Target, a YdcF family protein from Clostridia: MEKTDAIIVLGHRLLPGNLPSDDLKRRIDRAVALWRETNAPIVMPCGGITHERQRTEAEVMREMLVERGVPGDIIHLEDKSRITLENMLNAYELLGPDRRVAVVSSDYHMDMALKDCRAVGLNAYGVGAETPDTAYRDEMRARLNGFEEKLDELRARGVTNRQIIDMFMERAREAHEKGIRPEDNLHGRKPDGAEK

Starting design, an 88-residue minibinder: MSHLFKSSTDNFKDPLVALFAFGVEQDIKFWEAKGIPSEGALEFMEDDIKEMRKQLKSKKLTKEIKKEVRKVLKELEKVYRKWKKALQ

Predicted starting complex, target first:
Amino acid sequence: MEKTDAIIVLGHRLLPGNLPSDDLKRRIDRAVALWRETNAPIVMPCGGITHERQRTEAEVMREMLVERGVPGDIIHLEDKSRITLENMLNAYELLGPDRRVAVVSSDYHMDMALKDCRAVGLNAYGVGAETPDTAYRDEMRARLNGFEEKLDELRARGVTNRQIIDMFMERAREAHEKGIRPEDNLHGRKPDGAEK
Amino acid sequence: MSHLFKSSTDNFKDPLVALFAFGVEQDIKFWEAKGIPSEGALEFMEDDIKEMRKQLKSKKLTKEIKKEVRKVLKELEKVYRKWKKALQ
């Protein structure tokens, strides 16, 4: 069995009421299974900002991990990033280049996640959670791969990973400061007075 | 392509304007995938438009960069008007 010094599990947008999506549940279950297989000393849920004064994705993920038997004292949150590249940079700053890291996410997200790990120098391997709906899986994979292809075009023109992170984080910070977040579709999210 | 404006990497000489345009495009795609945007999404677009207009008045940007920022602003304003009407 390969040595694993840390498990990073990537978040997914919460449903109304801070409820985990099916994708998030599958990612957590896969991370717990991996933790039981490897006994990794660090588990790092990564998941960014929700509504002002509401719970972050990483906080919900921590509870899910504890409910499934992961000791709370080995769980370290990364709860500030909106994009995968920043998750990986933050993980690199905490873990360094020498630790062997497993990155857990949905199978459709794995190409993007591992590319970002290589870009920041994190010593990682991927563990994908299977997505049962194969049409949905293939659509999401194509979307994320298209995203990364565009970033590569910008990199070829001299855009740095720091510039990419800074641009996306500034947009996320502005939305968070104003309490404004991208909403669910027409039937999902109901604002209250505090969310404006 | 079915995007509301052309690819950010091909339409912009300044690579940082291209990066910014890509960020705007990603937000628009996200909102389109969610359907008609919420009031929160419209407020974010309003603030983004306001900030771009402020930058266009700044002495910090060259004439060439401002020309490209205006292209992004025009496309975002178009999307904003369409979706504001849809939410009425």
């Amino acid at each position: 069995m390969e040595k694993t010094d840390a498990i990073i599990v990537l978040g997914h947008r919460l449903l109304p009421g801070n409820l985990p999506s099916d994708d998030l549940k599958r990612r957590i279950d896969r991370a717990v299974a991996l933790w039981r297989e490897t006994n990794a000393p660090i588990v790092m849920p990564c998941g960014g900002i929700t509504h002002e004064r509401q719970r972050t994705e990483a906080e919900v993920m921590r509870e899910m991990l504890v409910e499934r038997g992961v000791p709370g004292d080995i769980i370290h949150l990364e709860d500030k990033s909106r994009i995968t590249l920043e998750n990986m940079l933050n993980a690199y700053e905490l873990l360094g280049p020498d630790r062997r890291v497993a990155v857990v996410s949905s199978d459709y997200h794995m190409d993007m996640a591992l590319k970002d790990c290589r870009a920041v120098g994190l010593n990682a391997y991927g563990v994908g959670a299977e997505t049962p709906d194969t049409a949905y899986r293939d659509e999401m994979r194509a979307r994320l791969n298209g995203f990364e292809e565009k970033l590569d075009e910008l990199r070829a023109r001299g855009v740095t990973n720091r510039q990419i992170i800074d641009m996306f984080m500034e947009r996320a910070r502005e939305a968070h400061e104003k309490g404004i977040r991208p909403e669910d579709n027409l039937h999902g999210r109901k604002p209250d007075g505090a969310e404006k | 392509m079915s995007h509301l404006f052309k690819s950010s990497t091909d339409n912009f000489k300044d690579p940082l304007v291209a990066l910014f345009a890509f960020g705007v495009e990603q937000d628009i795609k996200f909102w389109e995938a969610k359907g008609i945007p919420s009031e929160g999404a419209l407020e974010f677009m309003e603030d983004d438009i306001k900030e771009m207009r402020k930058q266009l008045k700044s002495k910090k940007l060259t004439k060439e960069i401002k020309k490209e920022v205006r292209k992004v602003l025009k496309e975002l304003e178009k999307v904003y008007r369409k979706w504001k009407k849809a939410l009425q």

The site is largely helical. Binder Leu19 and Phe22 lie against a hydrophobic patch that includes target Phe147, Leu151, Leu154, Ile164, Met167 and Phe168. Nearby, binder aspartates pair with target Arg171 and Lys178. All structures and binding changes here are computational predictions, not observations. Each trial makes swaps in the binder and is compared with the best design so far.

What does Lys13→Gln + Phe22→Tyr + Asp27→Glu do? Binder Lys13 has a backbone hydrogen bond with target Arg157, Phe22 sits in the hydrophobic patch, and Asp27 pairs with target Arg171.

Prediction: Binding is sharply reduced, with no reliable placement of the binder. A hydroxyl may be costly to bury in the patch, though no single swap can be blamed.

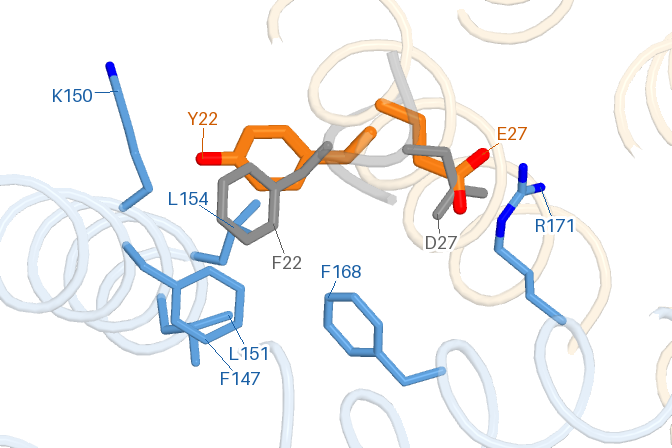
Phe22→Tyr and Asp27→Glu on the earlier pose, with old side chains gray, new ones orange, and target residues, including Phe147, Phe168 and Arg171, blue. Throughout, dashed lines are the polar contacts of just the one model drawn; only those that persist from model to model count as bonds in the text.

How does Thr9→Trp + Phe30→Tyr + Gly40→Trp fare? Thr9 hydrogen-bonds to target Glu153 and Arg157, Phe30 rests on target Arg13, and Gly40 grazes target Ile180.

Prediction: The calculation strongly disfavors it and settles on no clear complex. Two tryptophans may be too bulky where small residues stood.

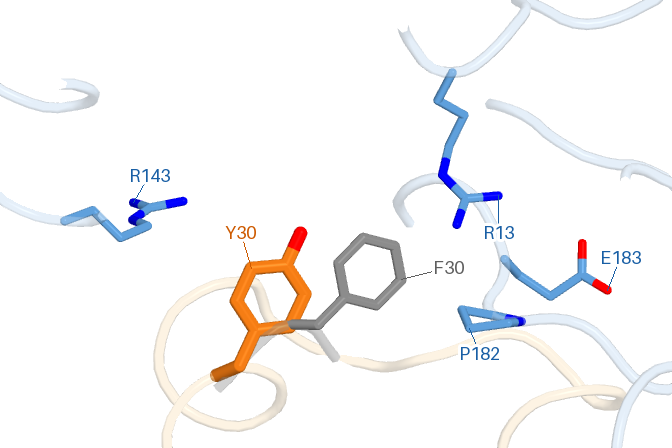
Phe30→Tyr on the earlier pose, near target Arg13 and Glu183.

What about Leu19→Gly + Lys34→Arg? Leu19 nestles among target Leu154, Gln163, Ile164 and Met167, while Lys34 touches target Asp184 near the like-charged target Arg13.

Prediction: Binding is greatly reduced and the pose uncertain. Glycine removes a hydrophobic side chain and may also loosen the first helix.

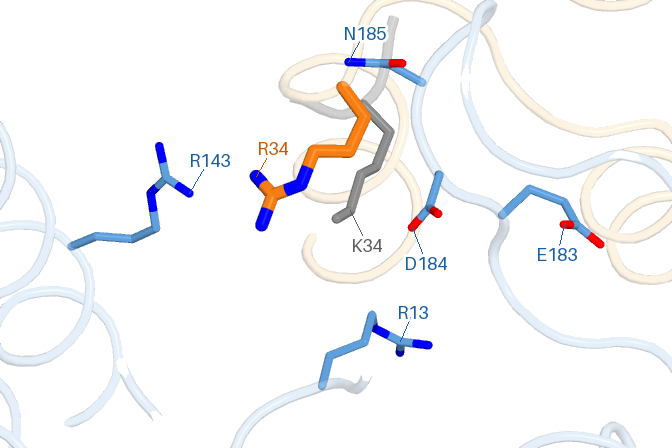
Lys34→Arg on the earlier pose, near target Arg13 and Asp184.

And Phe20→Trp + Lys34→Arg + Gly40→Ser? Phe20 brushes target Met167 and Arg171, while Lys34 and Gly40 adjoin target Asp184 and Ile180, respectively.

Prediction: This trial is disfavored by the calculation. Ser40 meets target Ile180 more closely, but Trp20 leaves Met167, and Arg34 loses Asp184 and approaches target Arg189. Lost contacts and continuing repulsion may outweigh the gain.

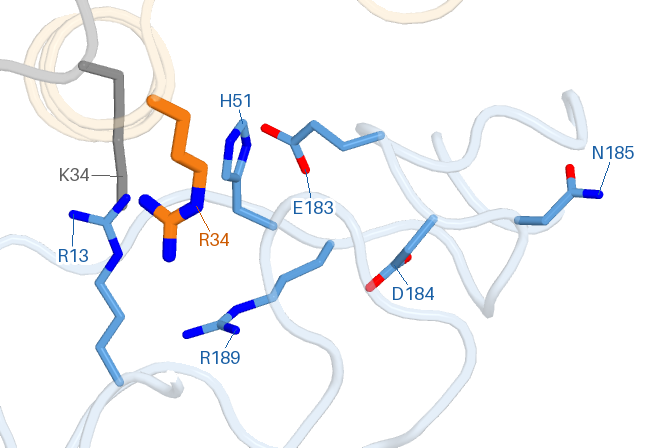
Lys34→Arg with target Arg13, Asp184 and Arg189.

What happens with Asp14→Asn + Phe22→His + Ile36→Phe? Phe22 fills the patch, while in the loops Asp14 grazes target Arg157 and Ile36 has no steady partner.

Prediction: Binding is much reduced, and no dependable pose emerges. Histidine may be too polar for the patch.

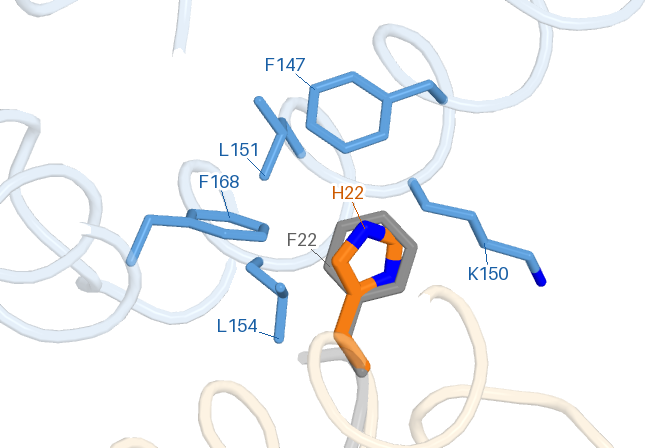
Phe22→His on the earlier pose, among target Phe147, Leu151 and Phe168.

What follows from Pro15→Asn + Gln26→Met + Lys34→Ile? Along the first helix, Pro15 skims target Leu154, Arg157 and Val159, Gln26 lies against target Phe147 and Phe168, and Lys34 meets target Asp184.

Prediction: Binding is essentially unchanged, so the starting design stays. In a shifted pose, Asn15 settles against target Arg157 and Val159, Met26 keeps only Phe147, and Ile34 has no steady partner. Elsewhere, contact is gained at target Lys178 and lost at binder Thr9, so the changes may cancel.

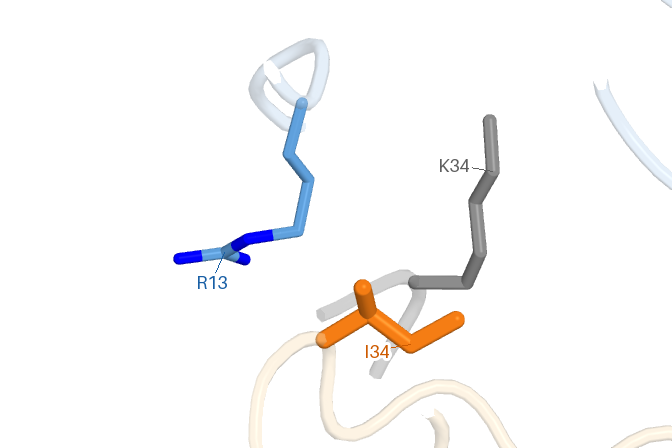
Lys34→Ile and target Arg13, with the old binder laid onto the new pose.

How about Phe12→Tyr + Leu19→Phe? Loop residue Phe12 has a backbone hydrogen bond with target Arg157, and Leu19 sits against target Ile164 and its neighbors.

Prediction: The pair is strongly disfavored by the calculation, leaving the placement unresolved. A rigid ring may not fit where leucine does, though the tyrosine could contribute.

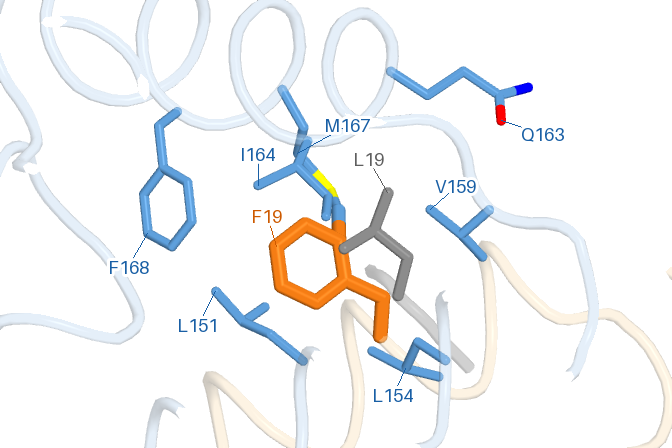
Leu19→Phe with target Leu154, Ile164 and Met167.

What does Phe44→Leu + Glu77→Lys do? Phe44, in the second helix, lies against target Arg171, Ala175 and Ile180. Glu77, in the third, makes no lasting target contact.

Prediction: Binding is improved, and both swaps are carried forward. Leu44 rests on target Lys178 instead, Lys77 has no steady partner, and binder Thr9 loses its packing against target Glu153. Leucine may fit this edge more easily, but its effect cannot be separated from the charge reversal.

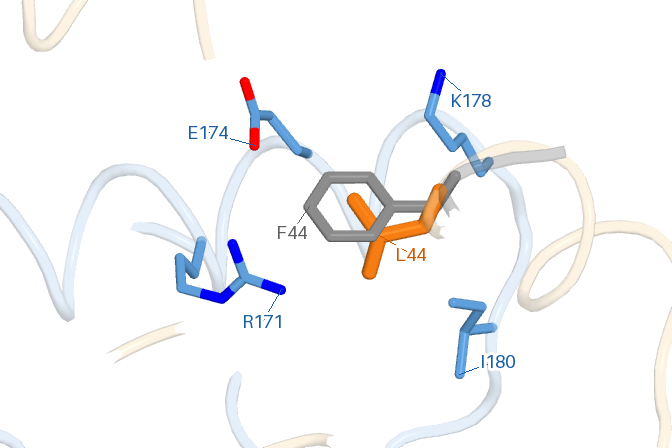
Phe44→Leu with target Arg171, Lys178 and Ile180, the old binder laid onto the new pose.

And Ile65→Glu + Lys71→Glu + Glu75→Asp? All lie in the third helix, where Ile65 brushes target Arg157 and the others have no steady target contact.

Prediction: The calculation favors this trial, which becomes the best design so far. Glu65 still only grazes target Arg157, Glu71 and Asp75 gain no partners, and binder Phe12 now leans on that arginine. Added negative charge may suit this basic site, but the contacts explain little.

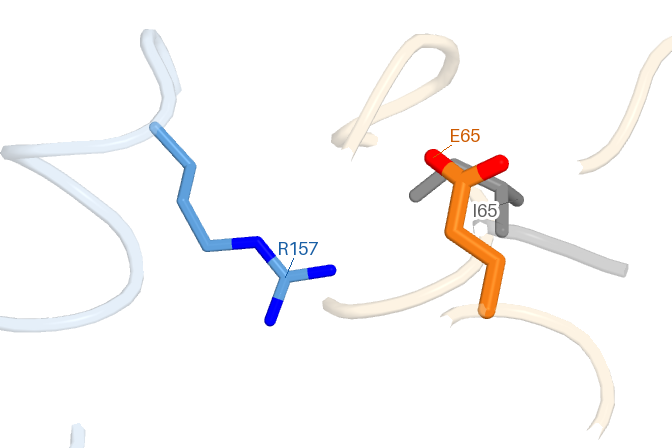
Ile65→Glu with target Arg157.

How does Pro15→Phe + Leu19→Gln + Phe30→Met fare? Pro15 now rests on target Arg157, Leu19 on target Val159, Gln163, Ile164 and Met167, and Phe30 on target Asp184, Asn185 and Leu186.

Prediction: Binding is sharply reduced, with no trustworthy pose. Burying a polar amide in place of Leu19 is one likely cost.

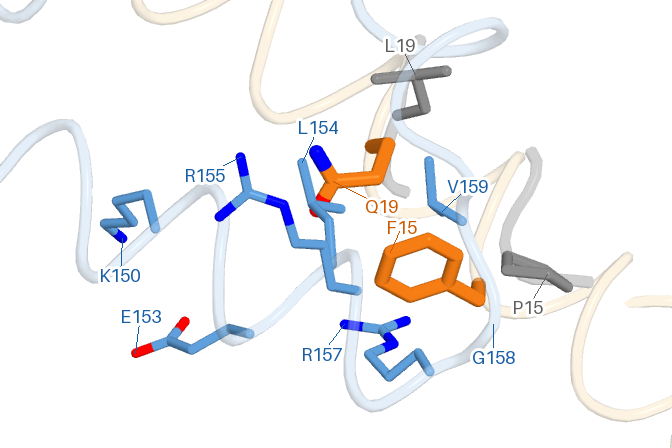
Leu19→Gln and Pro15→Phe on the earlier pose, near target Leu154, Arg157 and Val159.

What about Leu19→Gln + Gln26→Trp + Phe30→Gln? Leu19 and Phe30 have the contacts just described, and between them Gln26 touches target Phe147, Phe168 and Pro191.

Prediction: The calculation heavily disfavors it and places the binder differently. Gln19 skims target Arg82 and Ile83, Trp26 lies around target His12 and Arg13 and hydrogen-bonds to target Tyr136, and Gln30 meets target Leu15. The first helix apparently no longer matches the patch.

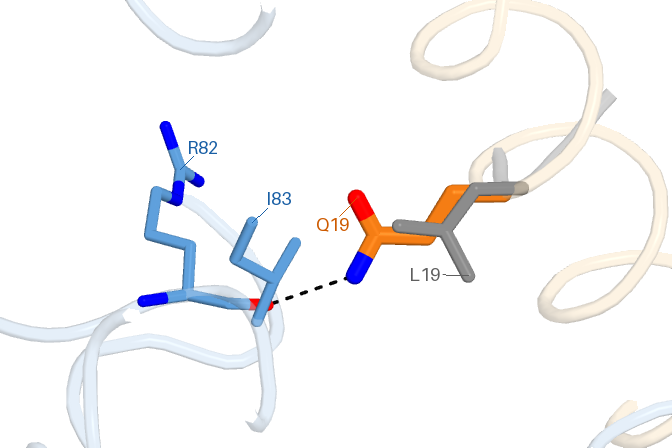
Leu19→Gln with target Arg82 and Ile83, the old binder laid onto the new pose.

What follows from Ile36→Phe + Leu44→Val? Ile36 lightly touches target Asp184, and Leu44 rests on target Lys178.

Prediction: Binding is greatly reduced. Phe36 finds no steady partner, Val44 meets target Glu174, and the pose shifts, pairing binder Asp10 with target Lys150 but breaking a salt bridge between binder Glu68 and target Arg157. Short, branched valine may suit the helix poorly, although Phe36 also appears in an earlier disfavored trial.

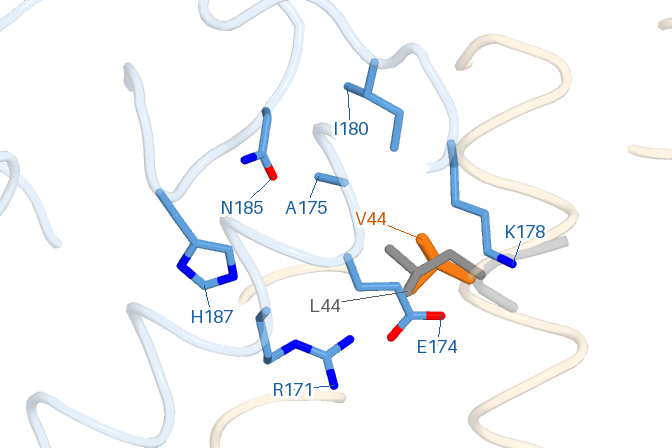
Leu44→Val with target Glu174 and Lys178.

What happens with Pro15→Trp + Phe22→Asn? Pro15 lies against target Arg157, and Phe22 among target Phe147, Lys150, Leu151, Leu154 and Phe168.

Prediction: This pair is strongly disfavored by the calculation, and its pose is uncertain. Small, polar asparagine probably cannot replace the ring, and tryptophan may add crowding.

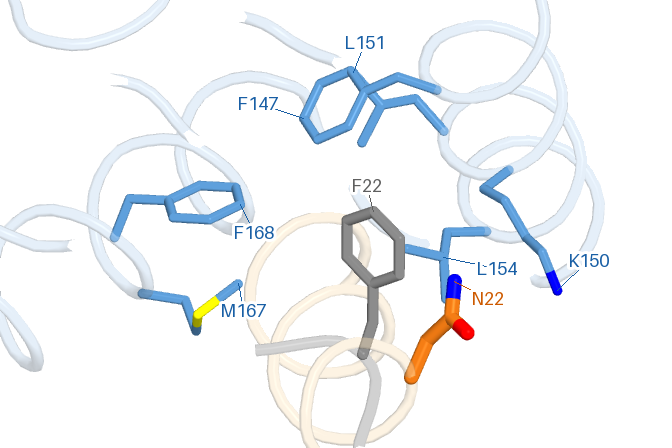
Phe22→Asn on the earlier pose, among target Phe147, Leu154 and Phe168.

And Phe12→Trp + Leu19→Tyr + Glu65→Asp? Phe12 leans on target Arg157, Glu65 grazes it, and Leu19 occupies the patch.

Prediction: Binding is much reduced, with no clear complex. Position 19 may need leucine's shape as well as its hydrophobicity, though no trial changes it alone.

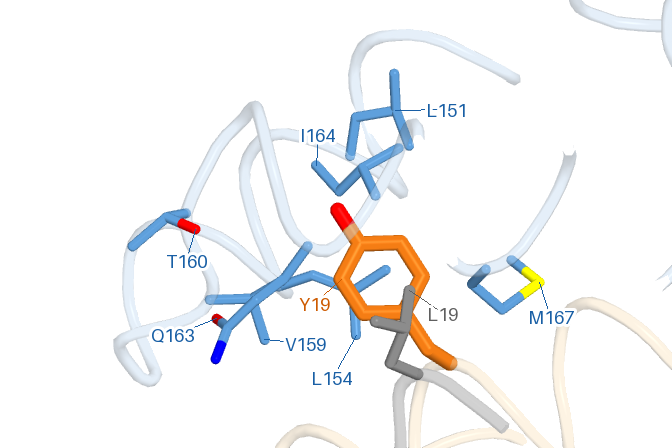
Leu19→Tyr on the earlier pose, near target Val159, Ile164 and Met167.

What does Val24→Ile + Gln26→Met + Glu68→Ala do? Val24 brushes target Arg171, Gln26 touches target Phe147, Phe168 and Pro191, and Glu68 pairs with target Arg157.

Prediction: The calculation strongly disfavors it. Ile24 still brushes target Arg171, Met26 keeps only target Phe147, and Ala68 loses the salt bridge. As the pose shifts, Leu19 leaves target Val159 and Phe22 leaves target Leu154, while the opening loop gains bonds to target Lys150. Since Met26 appears in an earlier neutral trial, the lost charge pair seems the likelier cause.

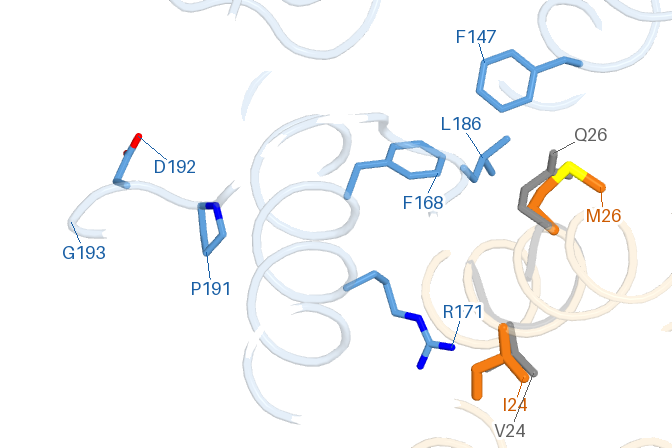
Gln26→Met and Val24→Ile with target Phe147, Phe168 and Arg171.

The best design overall carries Phe44→Leu + Ile65→Glu + Lys71→Glu + Glu75→Asp + Glu77→Lys, and its predicted binding is greatly improved over the start.

Final design: MSHLFKSSTDNFKDPLVALFAFGVEQDIKFWEAKGIPSEGALELMEDDIKEMRKQLKSKKLTKEEKKEVREVLKDLKKVYRKWKKALQ

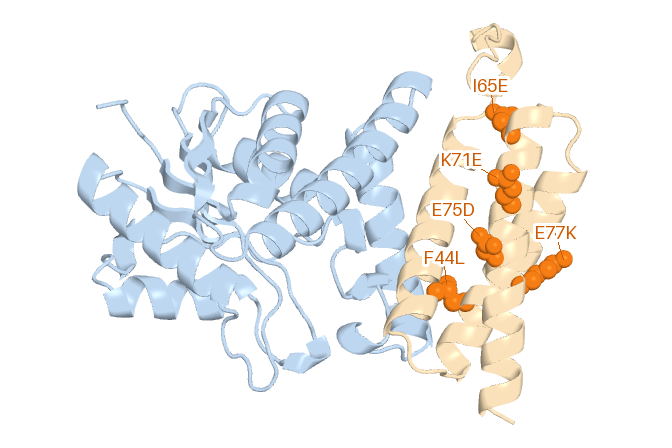
The final complex, target pale blue and binder pale orange, with side chains that differ from the start as orange spheres.

The predictions favor a first helix that sets Leu19 and Phe22 into the target's hydrophobic patch, with Gln26 and Phe30 extending the contact. Around this core they favor acidic partners for the target's basic residues: Asp27 and Asp48 for target Arg171, Asp47 for target Lys178, and Glu68 for target Arg157. Leucine at binder position 44 and a more acidic third helix belong to the favored combinations. Because swaps always come in groups, individual effects remain inferences, but the predictions argue against shrinking or enlarging Leu19, adding polarity at positions 19 or 22, and removing the charge at 68.